Mutating a nanobody against immunity protein 8

The starting design is a nanobody that lays all three CDR loops against immunity protein 8 of a polymorphic toxin system from Nocardiopsaceae.

Target: MSTFVIEKFTPEIHTLIIAPAGVCPDMRERWSYELFCDDRLIFAGSDLGSPSGVTEDEVAAHALLWLTLQPGDTDEEYFADYTPDQRAWCAENAETLSMCLYDENGSDVMDLSPYRVED

Starting nanobody: QVQLQESGGGLVQAGGSLRLSCAASGGTFRIIDMAWFRQAPGKAREFAAGIDALFGSTDYEDSVKGRFTISRDNAKNTMYLQMNSLKPEDTAVYYCAARRNPSGFISREPEDYEYWGKGTQVTVSS

All structures and binding outcomes here are computed, not measured. Numbering runs sequentially along each chain rather than by an antibody scheme.

CDR1 lies against the target's helical Leu65 and Trp66 and nearby Leu69. CDR2 sits by the target's His62, while CDR3 reaches its Arg28, Gly49 and Asp75. Each mutant is compared with the template, the best design so far.

1. Q: The binder's Phe55 packs against target Ser50, Pro51, Val54, Glu58 and His62, and its Ser103 backbone hydrogen-bonds to target Arg28. Does changing phenylalanine 55 to lysine and serine 103 to glutamine gain or lose affinity? A: It loses predicted affinity, and the template stays. The mutant cannot be placed reliably, though a flexible, charged lysine may be a poor substitute for the ring.

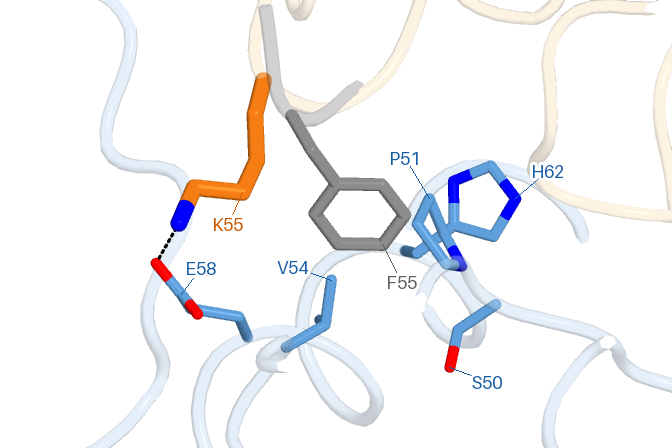
Phenylalanine 55 to lysine near target Pro51, Val54 and Glu58, with the old side chain gray, the new one orange and the target's residues blue. These views use one predicted model apiece and draw its polar contacts as dashes; the description keeps to bonds found in a majority of the models.

2. Q: The binder's Thr28 touches target Leu69 and hydrogen-bonds to Asp73, while its Ile31 rests on target Leu65, Trp66 and Leu69. Could you tell me whether threonine 28 to glutamate with isoleucine 31 to phenylalanine improves affinity? A: No, predicted affinity drops, and neither is kept. The pose is uncertain. Glutamate may repel the target's Asp73, or the ring may crowd the helix.

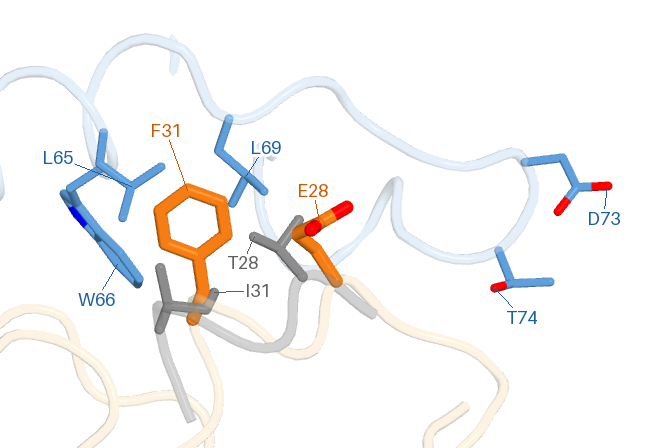
Isoleucine 31 to phenylalanine and threonine 28 to glutamate, with target Leu65, Trp66, Leu69 and Asp73.

3. Q: The binder's Arg30 salt-bridges target Asp108 and hydrogen-bonds to the Leu101 and Val109 backbones. Its Asn101 grazes target His62 and Trp66, and its Tyr115 hydrogen-bonds to target Asp75. With arginine 30 to asparagine, asparagine 101 to proline and tyrosine 115 to phenylalanine, is binding tightened or loosened? A: Loosened, by the prediction, so the template stands. No dependable pose emerges, but losing arginine's charge and tyrosine's hydroxyl plausibly costs polar bonds.

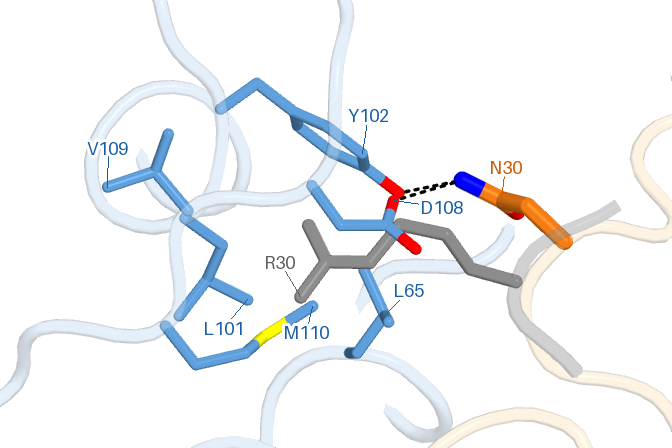
Arginine 30 to asparagine, with target Leu101, Asp108 and Val109.

4. Q: The binder's Ile31 covers target Leu65, Trp66 and Leu69, and its Phe55 spans target Pro51, Val54 and His62. Would isoleucine 31 to valine and phenylalanine 55 to leucine be worth keeping? A: No, predicted binding declines. The mutant's placement is unclear. Both replacements are hydrophobic but smaller, and may leave gaps.

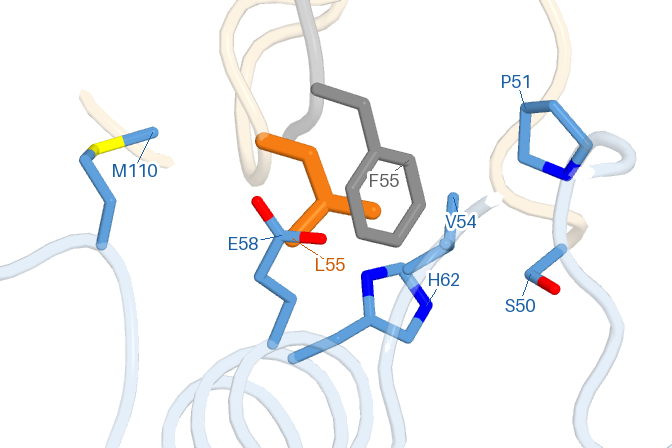
Phenylalanine 55 to leucine, with target Pro51, Val54, Glu58 and His62.

5. Q: The binder's Thr28 contacts target Leu69 and Asp73, its Ile32 has no lasting contact, and its Leu54 touches target His62 and Leu65. What do threonine 28 to asparagine, isoleucine 32 to asparagine and leucine 54 to phenylalanine do to affinity? A: They raise predicted affinity greatly, and this mutant becomes the template. Asn28 keeps the backbone bond to target Asp73, and Asn32 stays uninvolved. Phe54 adds target Ala61 and Met110 to leucine's contacts. Broader hydrophobic coverage is a likely contributor, though the mutations are not tested separately.

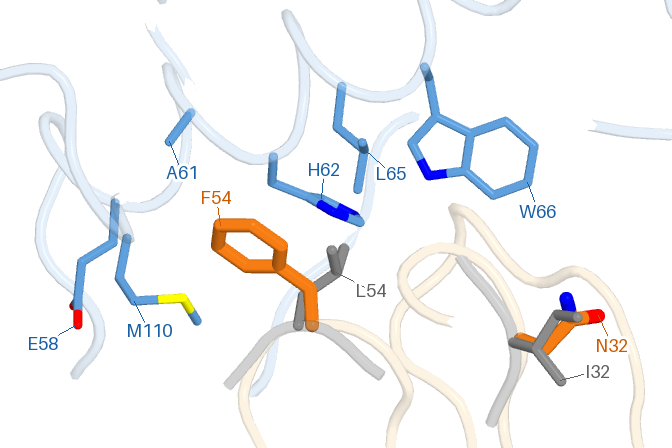
Leucine 54 to phenylalanine and isoleucine 32 to asparagine, with target Ala61, His62, Leu65 and Met110.

6. Q: The binder's Ile31 and Phe55 rest on the target's Leu65 and Pro51 patches respectively, while its Arg100 bonds to target Thr74 and Asp75. How do isoleucine 31 to aspartate, phenylalanine 55 to serine and arginine 100 to threonine affect the bound state? A: The predicted complex is strongly destabilised, and all three are dropped. There is no trustworthy pose, but small polar groups probably suit those hydrophobic patches badly.

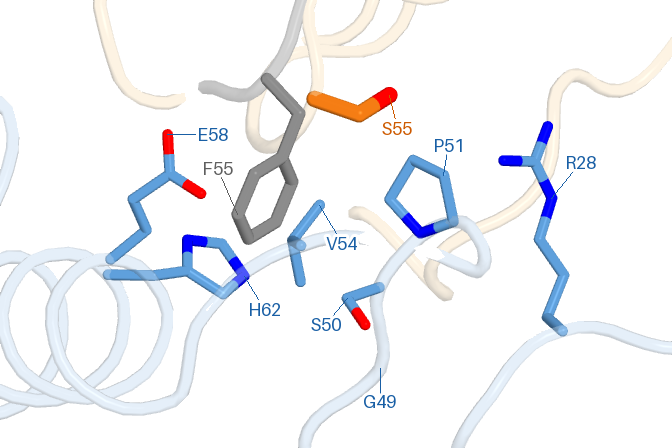
Phenylalanine 55 to serine, laid onto the template's pose, with target Pro51, Val54 and His62.

7. Q: The binder's Asn32 makes no steady contact, and its Asn101 brushes target His62 and Trp66. Tell me whether asparagine 32 to tyrosine with asparagine 101 to threonine gains or loses affinity. A: It gains predicted affinity and becomes the template. Tyr32 hydrogen-bonds to target Thr74, while Thr101 only grazes Trp66. The binder's Arg100 now packs against target Trp66 and Tyr78, though its Gly104 loses a bond to target Arg28. Tyrosine's longer reach may help.

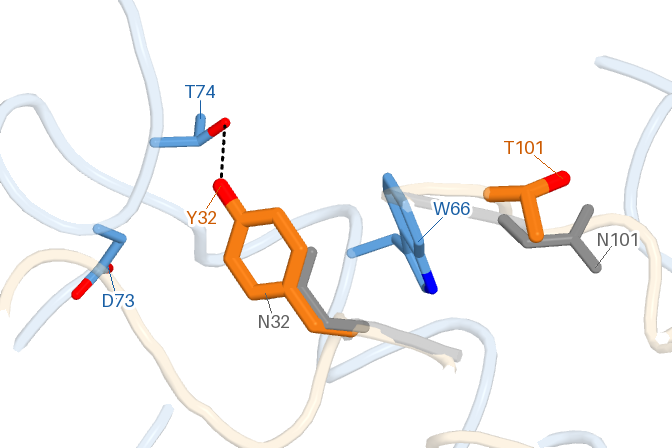
Asparagine 32 to tyrosine and asparagine 101 to threonine, with target Trp66, Asp73 and Thr74.

8. Q: The binder's Arg100 contacts target Trp66, Thr74, Asp75 and Tyr78. Its Pro102 rests on target Trp66 and pairs backbones with Gly49. Do arginine 100 to isoleucine and proline 102 to phenylalanine improve affinity? A: No, predicted affinity falls, and the template is retained. Ile100 keeps only target Trp66. Phe102 adds target Asp47 and Leu48, but the binder's Ile31 loses Trp66. Removing proline's rigidity may cost more than the added contacts repay.

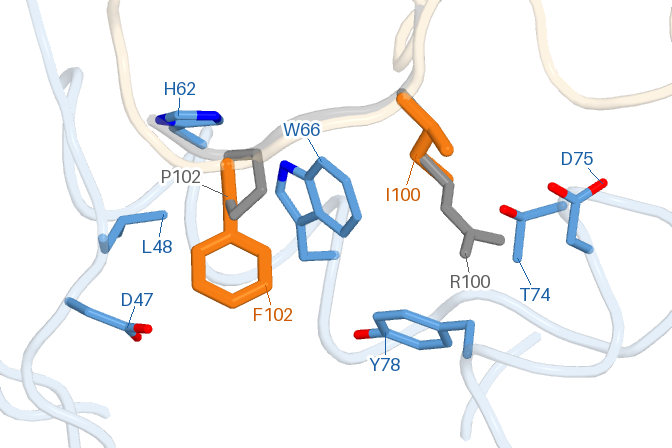
Proline 102 to phenylalanine and arginine 100 to isoleucine, with target Asp47, Leu48, Trp66 and Asp75.

9. Q: The binder's Asp52 and Ser107 have no steady contacts, while its Arg100 salt-bridges target Asp75 and touches Trp66, Thr74 and Tyr78. With aspartate 52 to glutamate, arginine 100 to proline and serine 107 to alanine, does binding tighten or loosen? A: It tightens in the model, giving a new template. The new residues make only glancing contact or none, and the binder's Tyr32 loses its bond to target Thr74. However, binder Ile31, Phe55 and Tyr115 gain packing on target Thr74, Val59 and Asp75 respectively. Proline may steady CDR3, and the salt bridge appears dispensable.

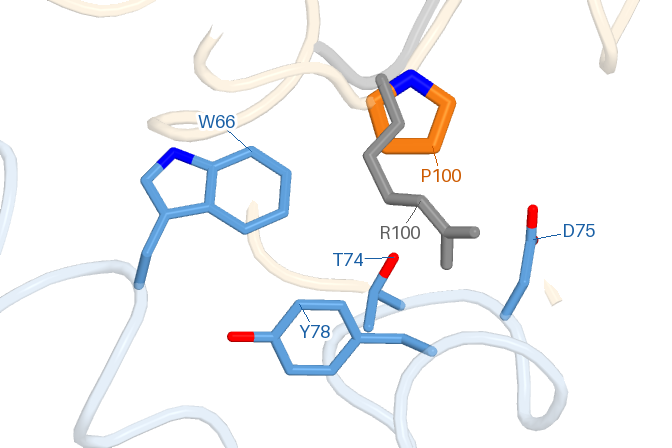
Arginine 100 to proline, with target Trp66, Thr74, Asp75 and Tyr78.

10. Q: The binder's Gly27 and Gly104 make backbone hydrogen bonds to target Gly72 and Arg28 respectively, and its Phe105 skims target Asp26 and Arg28. Are glycine 27 to alanine, glycine 104 to glutamine and phenylalanine 105 to leucine worth adopting? A: No, predicted binding declines sharply. Ala27 loses the bond to target Gly72. Gln104 keeps its bond and packs against target Arg28 and Gly49, while Leu105 meets Asp26. The loops may need backbone shapes that glycine adopts most easily.

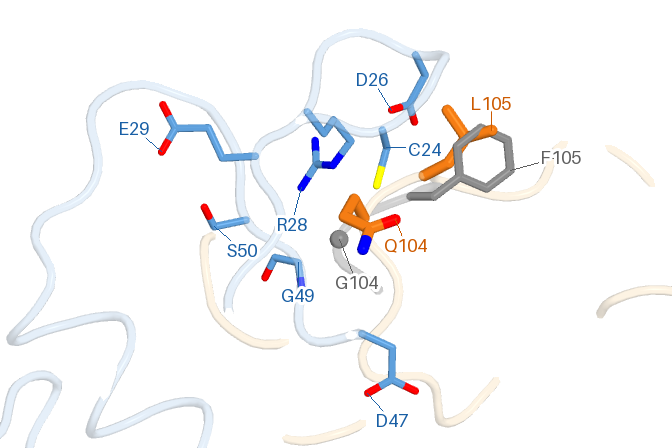
Glycine 104 to glutamine and phenylalanine 105 to leucine, with target Asp26, Arg28 and Gly49.

11. Q: The binder's Tyr32 now hydrogen-bonds to the target's Asp73 backbone, its Pro102 contacts target Gly49 and Trp66, and its Ala107 has no steady partner. What do tyrosine 32 to isoleucine, proline 102 to phenylalanine and alanine 107 to serine do to affinity? A: They lower predicted affinity steeply and are discarded. Neither Ile32 nor Ser107 holds a contact, and Phe102 again adds target Asp47 and Leu48. The missing tyrosine bond and a less rigid CDR3 could both contribute.

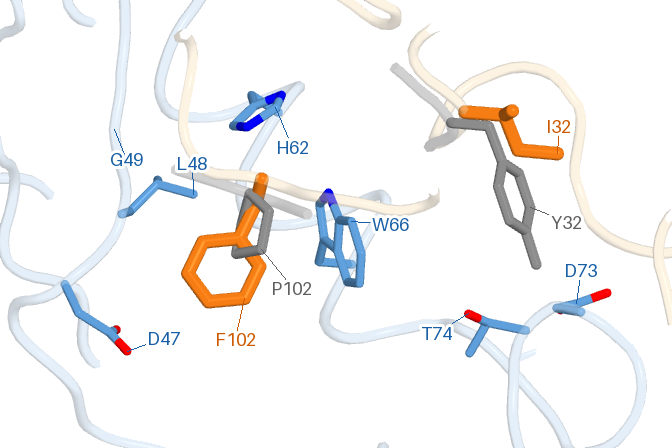
Proline 102 to phenylalanine and tyrosine 32 to isoleucine, with target Gly49, Trp66 and Asp73.

12. Q: The binder's Asn28 lies against target Asp73, its Phe55 fills the site around target Pro51 and Val59, and its Ser57 brushes target Arg28. How would you characterise the impact of asparagine 28 to aspartate, phenylalanine 55 to tryptophan and serine 57 to alanine? A: The modelled bound state is greatly destabilised, so the template stays. Trp55 keeps the ring's contacts and adds a hydrogen bond to the target's Gly49 backbone, while Ala57 loses touch. Asp28 puts a negative charge beside target Asp73, making repulsion a likely cause.

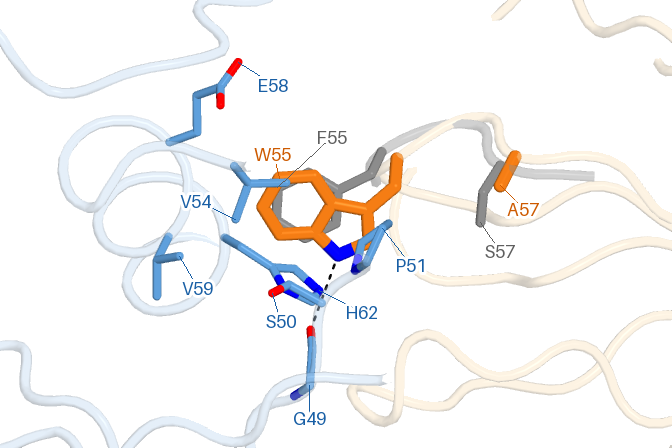
Phenylalanine 55 to tryptophan and serine 57 to alanine, with target Gly49, Pro51, Val59 and His62.

13. Q: The binder's Phe54 covers target Ala61, His62, Leu65 and Met110. Its Ser103 skims target Asp47, Gly49 and Ser50, and its Gly104 bonds to target Arg28. Is affinity gained or lost with phenylalanine 54 to glycine, serine 103 to asparagine and glycine 104 to phenylalanine? A: Much predicted affinity is lost, and none is kept. Gly54 and Asn103 hardly reach the target. Phe104 packs against target Gly49 and His62, and binder Glu52 salt-bridges target Arg28, but the backbone pairings with target Gly49 and Gly72 disappear. Uncovering the hydrophobic patch probably hurts too.

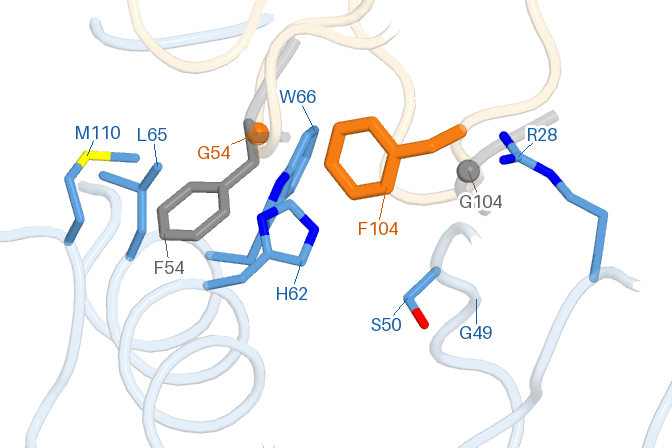
Glycine 104 to phenylalanine and phenylalanine 54 to glycine, with target Gly49, His62, Leu65 and Met110.

14. Q: The binder's Asn28 contacts target Asp73, its Phe54 spans target Ala61, His62, Leu65 and Met110, and its Pro100 grazes target Trp66, Thr74 and Asp75. Do the reversions asparagine 28 to threonine, phenylalanine 54 to leucine and proline 100 to arginine improve affinity? A: No, predicted affinity drops heavily, and the template holds. Thr28 regains target Leu69, and Arg100 contacts target Trp66, Thr74 and Tyr78, but Leu54 reaches only His62. This fits a need for the ring at binder position 54 without isolating it.

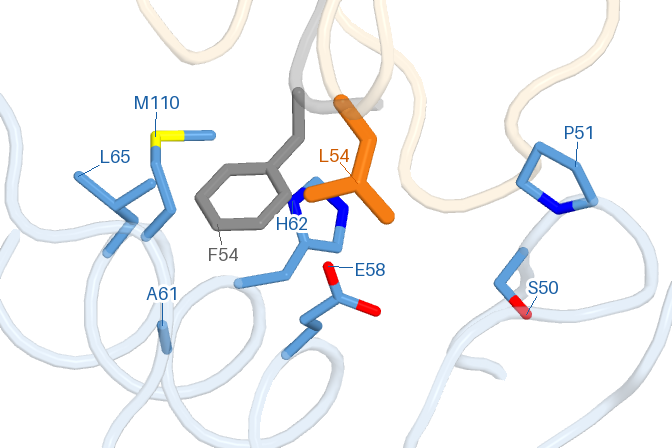
Phenylalanine 54 to leucine, with target Ala61, His62, Leu65 and Met110.

15. Q: The binder's Asn28 touches target Asp73, and its Ser57 grazes target Arg28. Its Arg30 contacts target Leu65, Leu101, Tyr102, Asp108 and Val109. With asparagine 28 to tyrosine, arginine 30 to lysine and serine 57 to arginine, is binding tighter or looser? A: Looser, as computed, so these are set aside. Tyr28 adds target Leu65, Leu69 and Tyr102, and Arg57 meets target Pro51. Lys30 keeps the salt bridge but loses the bonds to the target's Leu101 and Val109 backbones, suggesting that charge alone cannot replace arginine's branched, hydrogen-bonding tip.

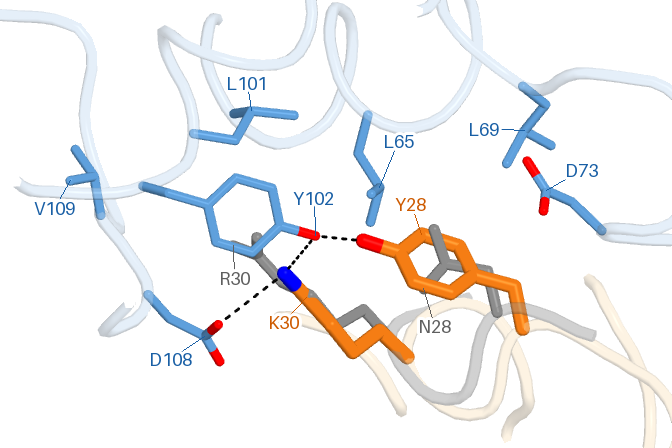
Arginine 30 to lysine and asparagine 28 to tyrosine, with target Leu101, Tyr102, Asp108 and Val109.

16. Q: The binder's Phe55 packs against target Ser50, Pro51, Val54, Glu58, Val59 and His62, and its Glu114 sits near the like-charged target Asp75. Would phenylalanine 55 to lysine and glutamate 114 to serine be worth keeping? A: No, predicted binding weakens. Ser114 removes the charge conflict, and Lys55 salt-bridges target Glu58 while touching Val54. However, binder Phe54 shifts toward target Ser50 and Pro51, abandoning Ala61, Leu65 and Met110. The two rings seem to work as a pair.

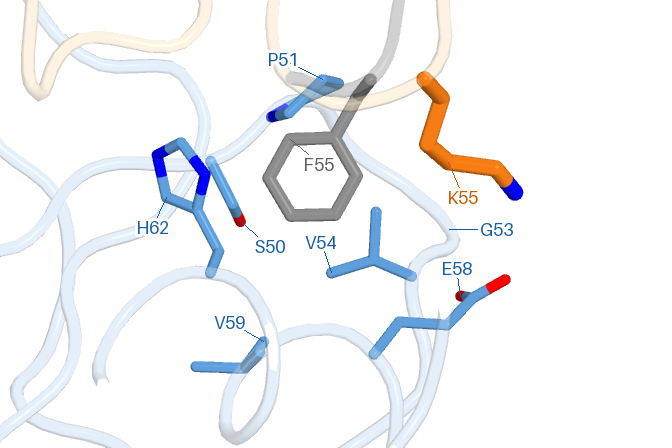
Phenylalanine 55 to lysine, with target Pro51, Val54, Glu58 and His62.

The best design is mutant 9, which carries Asn28, Tyr32, Glu52, Phe54, Pro100, Thr101 and Ala107. Its interface is confidently modelled, and it is predicted to bind far better than the starting nanobody.

Final nanobody: QVQLQESGGGLVQAGGSLRLSCAASGGNFRIYDMAWFRQAPGKAREFAAGIEAFFGSTDYEDSVKGRFTISRDNAKNTMYLQMNSLKPEDTAVYYCAARPTPSGFIAREPEDYEYWGKGTQVTVSS

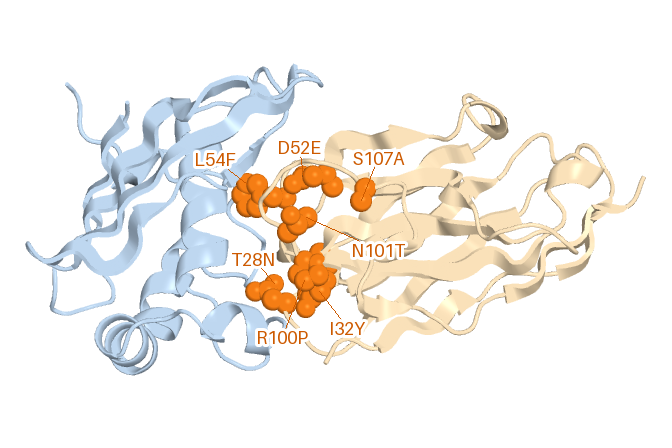
The whole final complex, with the target pale blue, the binder pale orange and side chains that differ from the start as orange spheres.

Because every mutant combines mutations, the lessons for single positions are inferences. The predictions favor hydrophobic cover around the target's helix: binder Phe54 over target Ala61, His62, Leu65 and Met110, binder Phe55 by target Pro51, Val54 and Val59, and binder Ile31 on target Leu65, Trp66 and Leu69.

Around that core, they favor binder Arg30 for target Asp108 and the nearby backbone, neutral Asn28 and hydrogen-bonding Tyr32 for target Asp73, and Tyr115 for target Asp75. Binder glycines at 27 and 104 and prolines at 100 and 102 appear to suit the loop shapes that bond to target Gly72, Arg28 and Gly49.

The predictions disfavor an acid at binder position 28, smaller or charged replacements at 31, 54 and 55, and bulk at 102 or 104. An added contact or salt bridge is not expected to repay the loss of core packing or backbone hydrogen bonds.